# Design review: a nanobody against a CopY family regulator

The target is a CopY family transcriptional regulator from Actinomycetes.

Target sequence: MRIRGFGELEAVVMDRIWSREPSSATTVREVFDGLAAERTIAYTTVMSTMDNLHTKGWLARERAGKAYRYWPTLSREEHSARLMREALDGGGRPELVLHHFVEQMGPAESRRLRDVLRGLARRSEKS

Starting nanobody, numbered sequentially along the chain: EVQLVESGGGLVQAGGSLRLSCVASGITYGLYAEAWYRQPPGNERDWVATIRSDKTRIADSVKGRFTVSRDNAKNTLYLQMNSLEPEDTATYYCWDIFNQIWGQGTLVTVSS

The two are predicted to dock like this:
């Protein structure tokens, strides 16, 4: 699986971490054990990948005894929203981009968007 | 072109307090997901705190002593550091997660 903004192995690691419960932390060992069940990979390769993701700010970490525990700084949905914003910023006139985006929605998706927008408007009025 | 500039670092005695600021420029839709990291001398850069929307997470090593906040009207991220200890000595960096941009850092030195 390839995720925009990540190398191939970074994408695989992030997908595995994001598939865990939100805010749960994981270790290099846990990620390695899962990946090694499906592919040939060295422990040190998984460790360096997770260290790189931490250095790039995609993972936070903290020591717990002898090992680091890692968790994502953004949820999968927050990362996807970043990609949508990048497309909006670089895609020409934002109102036209949004117009075409909405036109491509089916009825269920369009209704979901309206519900989201109504919910956000209510929160702004109560705040 | 998003830019982040940290300030507020300096020399402080153990037990003291500092407030770091990170001012963002070139952002058109406000701050949303930011973090503080720190790099002690001769060591790796490590996570300190994250703020996303209205949610924060603080590293256990500084929980109760550090708090993170944001003023979107000023495009500014803050790190309030209380009860400083010599091990808090580091260059502190702000990080905007969405734009993938680091600040240049501000040095905090805590003397015993």
């Amino acid at each position: 699986m390839r995720i925009r903004g990540f190398g191939e192995l970074e994408a695989v690691v992030m997908d595995r971490i994001w598939s865990r419960e939100p805010s749960s932390a994981t270790t290099v060992r846990e990620v390695f054990d899962g990946l090694a069940a499906e592919r040939t990979i060295a422990y040190t390769t998984v460790m360096s990948t997770m260290d790189n993701l931490h250095t790039k700010g995609w993972l936070a970490r903290e020591r717990a005894g002898k090992a680091y525990r890692y968790w994502p700084t953004l949820s999968r949905e927050e990362h996807s929203a970043r990609l949508m914003r990048e497309a909006l910023d670089g895609g020409g006139r934002p109102e036209l981009v949004l117009h075409h985006f909405v036109e491509q929605m089916g009825p269920a998706e369009s209704r979901r968007l309206r519900d989201v927008l109504r919910g956000l408007a209510r929160r702004s009025e109560k705040s | 072109e998003v830019q982040l500039v940290e300030s507020g670092g300096g020399l402080v005695q153990a037990g003291g307090s500092l407030r770091l600021s990170c001012v963002a420029s070139g952002i058109t839709y406000g701050l949303y997901a930011e973090a503080w990291y720190r790099q002690p001398p001769g060591n790796e850069r490590d996570w300190v705190a994250t703020i996303r929307s209205d949610k924060t997470r603080i590293a256990d090593s500084v929980k109760g002593r550090f708090t993170v906040s944001r003023d979107n009207a000023k495009n500014t991220l803050y790190l309030q550091m209380n009860s400083l200890e010599p091990e808090d000595t580091a260059t502190y960096y702000c990080w905007d997660i969405f734009n993938q941009i680091w600040g240049q850092g501000t040095l905090v030195t805590v003397s015993s």

All structures and effects described here are computed predictions, and none has been measured experimentally.

## The CDR loops around the target's Glu78 and Trp58

Round 1 combines Y32P, E34T and Q100E. The mutant looks like a step backward in predicted binding. In the parent sequence, Tyr32 hydrogen-bonds to the target's Glu78, Gln100 rests against its Trp58, and Glu34 makes no stable contact. Proline cannot supply that hydrogen bond, but the variant cannot be placed reliably and no single mutation can be blamed. The parent sequence stays.

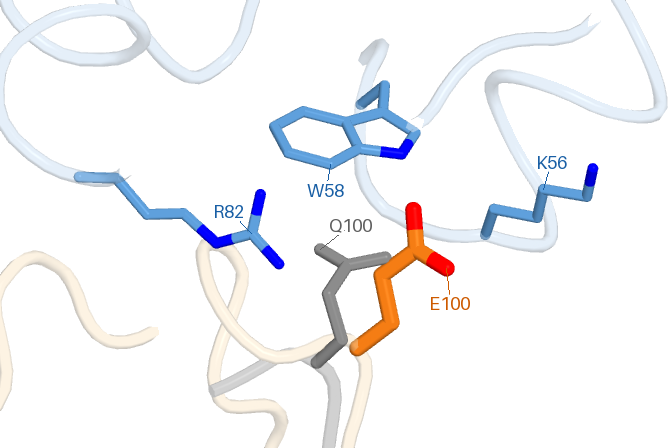
Q100E overlaid on the earlier pose, with the old side chain gray, the new one orange and the target's Lys56, Trp58 and Arg82 blue. In every panel, a dashed line is a polar contact in that particular model; the text follows the consensus of the predictions, so the two can differ.

In round 2, R52K seems to enhance predicted affinity. Like the arginine, this CDR2 lysine forms a salt bridge with the target's Glu78 and a hydrogen bond to its Thr73 backbone, though it no longer lies against Thr73. The binder's framework residues Asp46 and Trp47 gain contacts with the target's His54. A slimmer cation may let the surfaces settle together more easily. R52K joins the parent sequence.

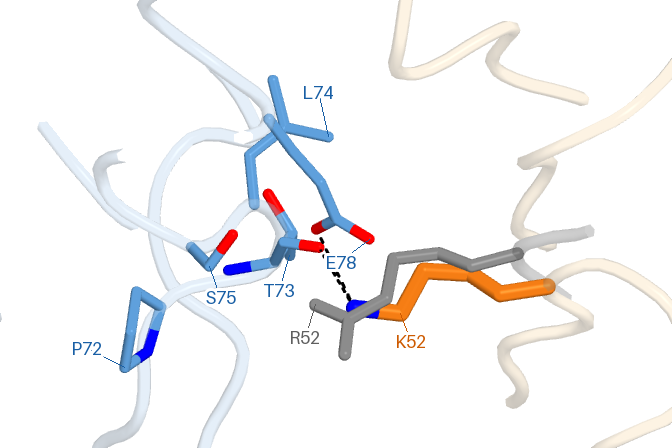
R52K beside the target's Thr73, Leu74 and Glu78.

## CDR3 and position 59 of CDR2

As a result of I97T in round 3, computed affinity increases. Ile97 sits against the target's Thr73 and Leu74, which the smaller threonine only grazes. The pose shifts: the binder's Gln100 gains a hydrogen bond to the target's Gly57 backbone and Tyr32 settles against Glu78, while Tyr29 and Tyr37 lose contacts. Any benefit probably comes from this repositioning, since local packing is reduced. I97T is carried forward.

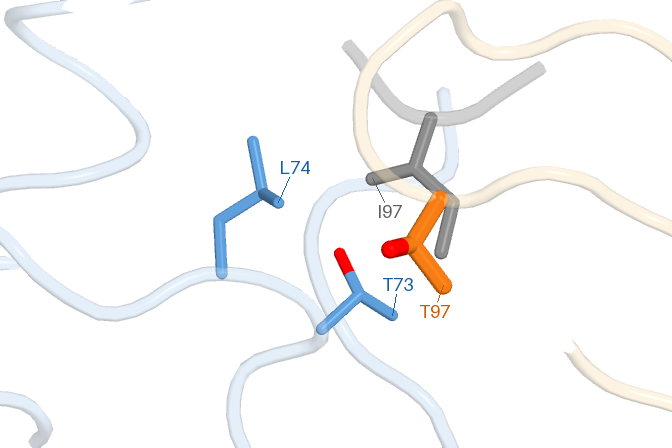
I97T beside the target's Thr73 and Leu74.

Round 4 examines Q100R. Predicted binding is essentially unaffected. Gln100 hydrogen-bonds to the target's Gly57 backbone and touches Gly57, Trp58 and Arg82. Arginine bonds to the Lys56 backbone instead and retains only the Trp58 packing. The exchange appears roughly even, and the parent sequence keeps glutamine.

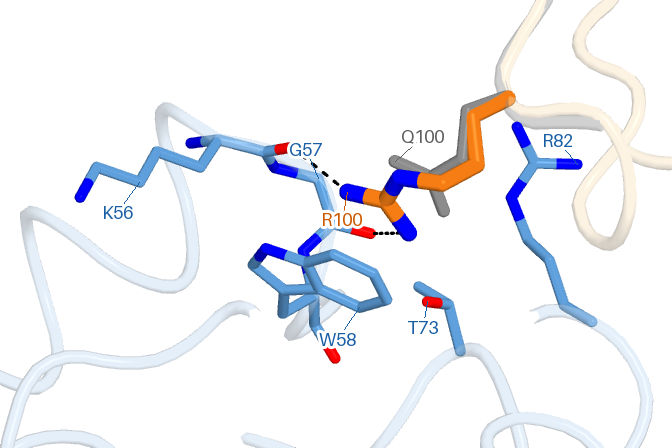
Q100R among the target's Lys56, Gly57, Trp58 and Arg82.

Round 5 brings together A59Y, T97R and Q100V, and the mutant looks like a large step backward in the prediction. No dependable binding pose emerges. Larger side chains replace the binder's Ala59, which skims the target's Glu62, and Thr97, while valine cannot reproduce Gln100's side-chain hydrogen bond. Any of these could contribute, and none is kept.

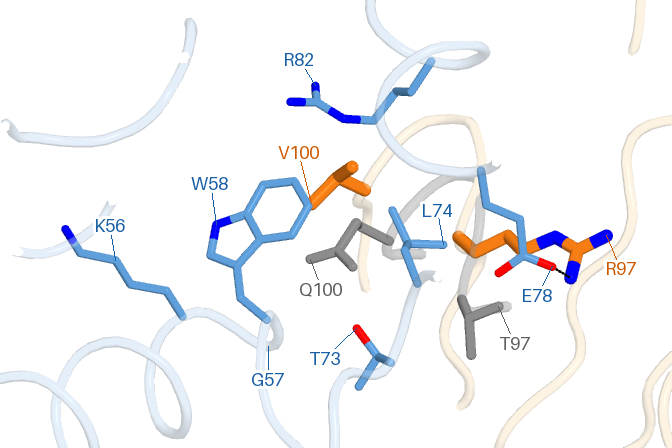
Q100V and T97R near the target's Gly57, Trp58, Thr73 and Leu74.

In round 6, A59H, T97D and Q100F together seem to diminish predicted affinity sharply. The complex is again too uncertain to read. Aspartate brings a charge to a position beside the target's hydrophobic Leu74, and phenylalanine removes the donor for its Gly57 backbone, but this round cannot separate the effects. The parent sequence is unchanged.

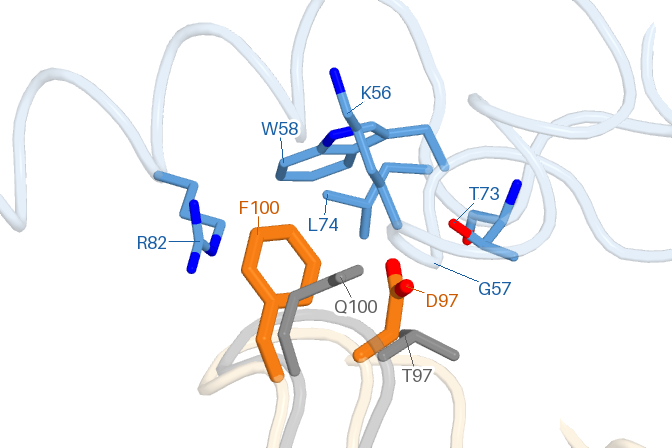
Q100F and T97D overlaid on the earlier pose, near the target's Gly57, Trp58, Thr73 and Leu74.

With A59H alone in round 7, computed affinity falls steeply. The binder's Ala59 only brushes the target's Glu62, yet histidine here leaves no credible pose, which could by itself account for round 6. Since the tyrosine variant in round 5 also fared badly, there may be little room for a ring at this position. Alanine stays.

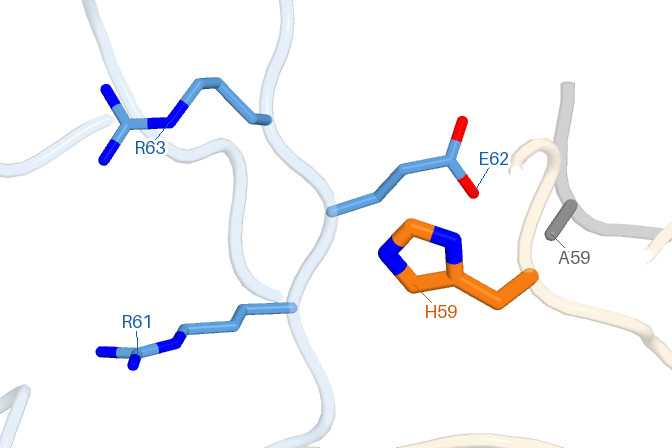
A59H near the target's Arg61, Glu62 and Arg63.

Round 8 examines F98Y. Predicted binding is greatly diminished. Phe98 in CDR3 lies against Ala81 and Arg82 on a target helix, with its backbone hydrogen-bonded to Arg82. Tyrosine keeps that bond but trades Ala81 for Arg85. The pose shifts, and the binder's Gln100 loses its bond to the target's Gly57. The added hydroxyl may prevent the ring from seating as before, and the mutation is dropped.

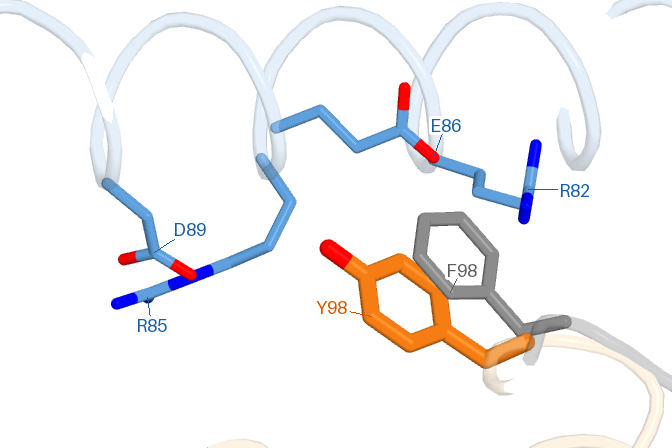
F98Y near the target's Arg82, Arg85, Glu86 and Asp89, with the old binder overlaid on the new pose.

## Binder positions 57 and 98, facing Trp71 and the Arg82 helix

In round 9, the R57W mutant looks like a step backward for modelled binding. Arg57 in CDR2 lies along the target's Trp71 and hydrogen-bonds to its Ser23 backbone. Tryptophan touches Ala60, Arg61 and Trp71 but gives up that bond. The binder moves, breaking its Glu44 salt bridge to Arg61 and pulling its Trp47 away from Glu62 and Trp71. New contacts elsewhere apparently do not compensate, so arginine stays.

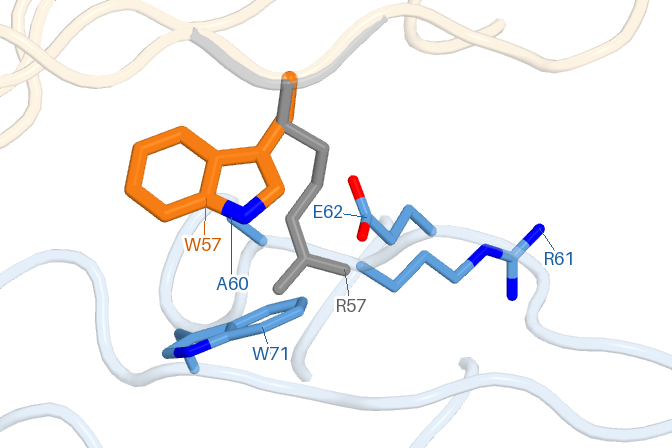
R57W beside the target's Ala60, Arg61, Glu62 and Trp71, with the old binder overlaid on the new pose.

Round 10 combines Y32R, R57I and N99H, which seem to weaken predicted affinity severely. In the parent sequence, Tyr32 leans on the target's Glu78, Arg57 spans Ser23 and Trp71, and Asn99 just reaches Arg82. Arg32 might in principle pair with Glu78, but no trustworthy pose is found. Losing Arg57 is a plausible cause, though not isolated here. The set is discarded.

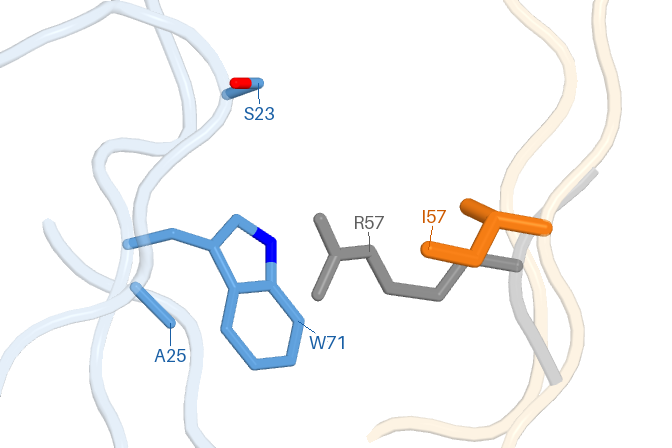
R57I near the target's Ser23, Ala25 and Trp71.

As a result of F98L in round 11, computed affinity drops markedly. Leucine preserves the backbone hydrogen bond to the target's Arg82 but contacts Leu74 in place of Ala81. As with tyrosine, the pose shifts and the binder's Gln100 loses its bond to Gly57. Hydrophobicity alone seems insufficient, and the shape of the phenyl ring probably matters. Phe98 is retained.

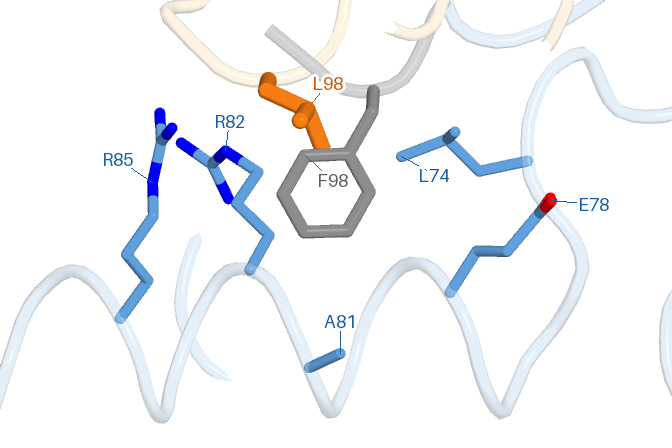
F98L among the target's Leu74, Ala81, Arg82 and Arg85.

Round 12 examines R57Y. Binding is predicted to be much weaker. Tyrosine makes no lasting contact with the target, forfeiting both the Ser23 hydrogen bond and the Trp71 packing. Taken with R57W, this suggests that arginine's long, flexible chain and terminal donors serve a purpose these rings cannot. The parent sequence stands.

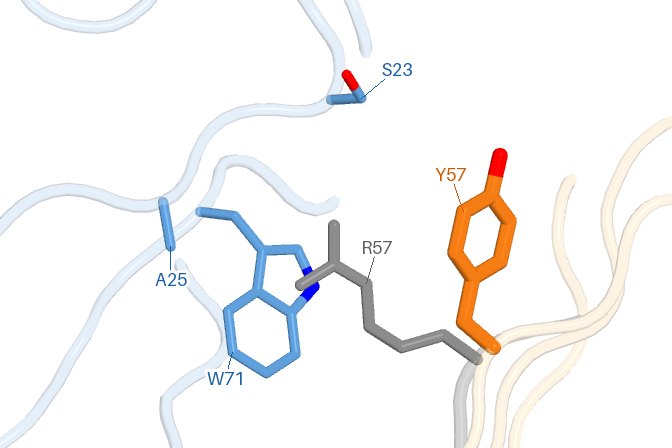
R57Y near the target's Ser23, Ala25 and Trp71.

## Across the three CDRs

Round 13 combines E34M, T97I and Q100R, and the mutant looks like an improvement in predicted binding. Restored Ile97 fits against the target's Thr73 and Leu74. Arg100 now hydrogen-bonds to the backbones of both Lys56 and Gly57 while lying against Gly57, Trp58 and Arg82. Met34, like the glutamate before it, has no stable target contact. Elsewhere, the binder's Tyr29 regains the target's Arg85, and Lys52 regains its bond to Thr73.

Q100R alone was neutral and the change from Ile97 to threonine was favorable, so these positions appear to depend on context. No mutation earns individual credit, and all three enter the parent sequence.

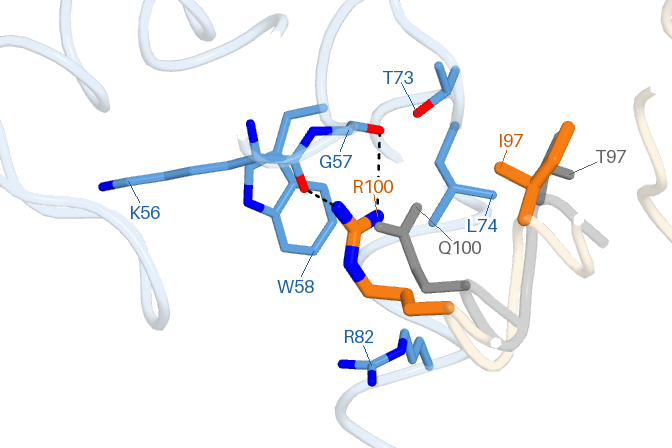
Q100R and T97I beside the target's Lys56, Gly57, Trp58, Thr73, Leu74 and Arg82.

In round 14, S53G seems to leave predicted affinity intact. Neither serine nor glycine at this CDR2 position engages the target consistently, so there is little to gain or lose. Serine stays.

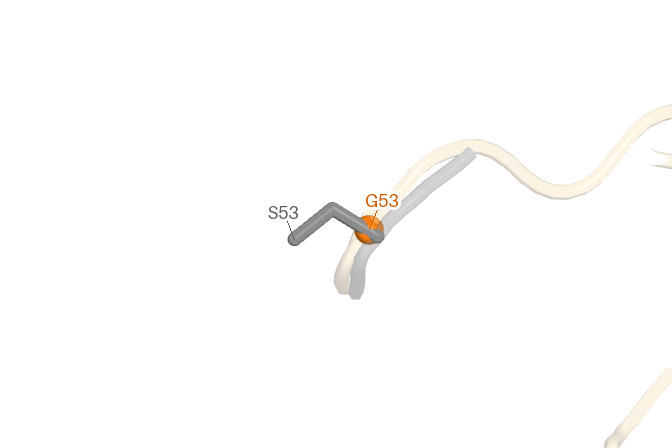
S53G, with no target residue close enough to be drawn.

With Y29E, R57I and F98W in round 15, computed affinity decreases sharply. Glu29 replaces tyrosine's packing against the target's Arg85 with a salt bridge. Trp98 keeps the Ala81 and Arg82 contacts but loses Arg85, and Ile57 holds neither Ser23 nor Trp71. The binder's Glu44 also approaches the like-charged Asp51 of the target. The result fits the earlier sensitivity of positions 57 and 98 without singling out either, and the set is dropped.

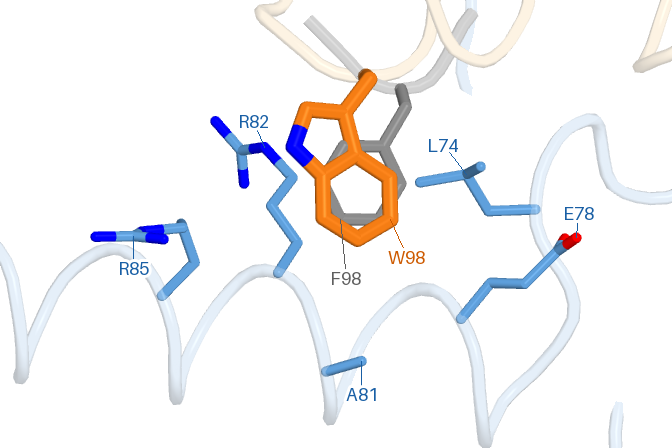
F98W among the target's Leu74, Ala81, Arg82 and Arg85.

Round 16 examines Y32K, K52S and I97L. Predicted binding is far weaker, and the binder has no convincing placement. Serine cannot maintain Lys52's salt bridge to the target's Glu78, and a lysine at position 32, where tyrosine only skims Glu78, evidently does not rescue the design. Leucine also changes the shape presented to Thr73 and Leu74. The causes remain entangled, and the parent sequence is kept.

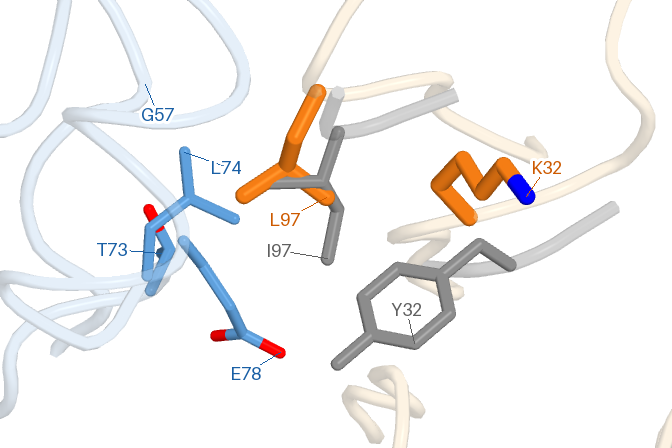
I97L and Y32K near the target's Gly57, Thr73, Leu74 and Glu78.

In round 17, the T56I mutant looks like a wash in the prediction. This CDR2 position makes no persistent target contact as either threonine or isoleucine, so the added hydrophobicity has no evident partner. Threonine stays.

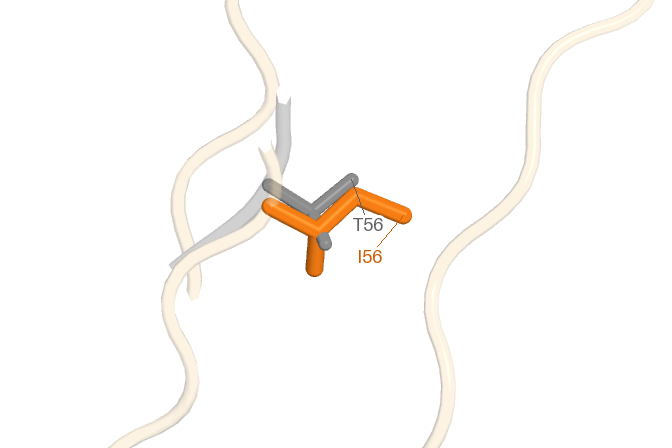
T56I, with no target residue within drawing distance.

## The interface as a whole

The best design comes from round 13 and differs from the start by E34M, R52K and Q100R. It is predicted to bind far better than the starting nanobody, although confidence in its interface is only moderate.

Final sequence: EVQLVESGGGLVQAGGSLRLSCVASGITYGLYAMAWYRQPPGNERDWVATIKSDKTRIADSVKGRFTVSRDNAKNTLYLQMNSLEPEDTATYYCWDIFNRIWGQGTLVTVSS

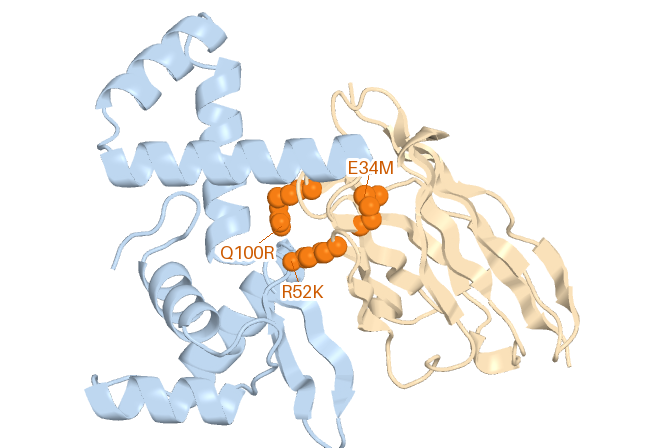
The final complex, with the target pale blue, the binder pale orange and the side chains that differ from the start as orange spheres.

The predictions favor long, positively charged side chains at three binder positions. Lys52 pairs with the target's Glu78 and bonds to the Thr73 backbone, and Arg57 links the Ser23 backbone with Trp71. Arg100, favored in the company of Met34 and Ile97, reaches the Lys56 and Gly57 backbones beside Trp58.

Hydrophobic contacts fill in around them. Binder position 98 favors phenylalanine against the target's Ala81, Arg82 and Arg85, while position 97 takes a beta-branched residue beside Thr73 and Leu74, with isoleucine or threonine preferred according to context. The binder's Tyr29 rests on Arg85, and its Trp95 on Gly57 and Thr73. The framework contributes too, with Glu44 paired to the target's Arg61 and Trp47 against Glu62 and Trp71.

The predictions argue against tryptophan or tyrosine at binder position 57, tyrosine or leucine at 98, and histidine or probably other bulky residues at 59. The changes tried at 53 and 56 make little difference. Above all, the modelled outcomes favor preserving the overall pose, since even a small change at the interface can move distant contacts.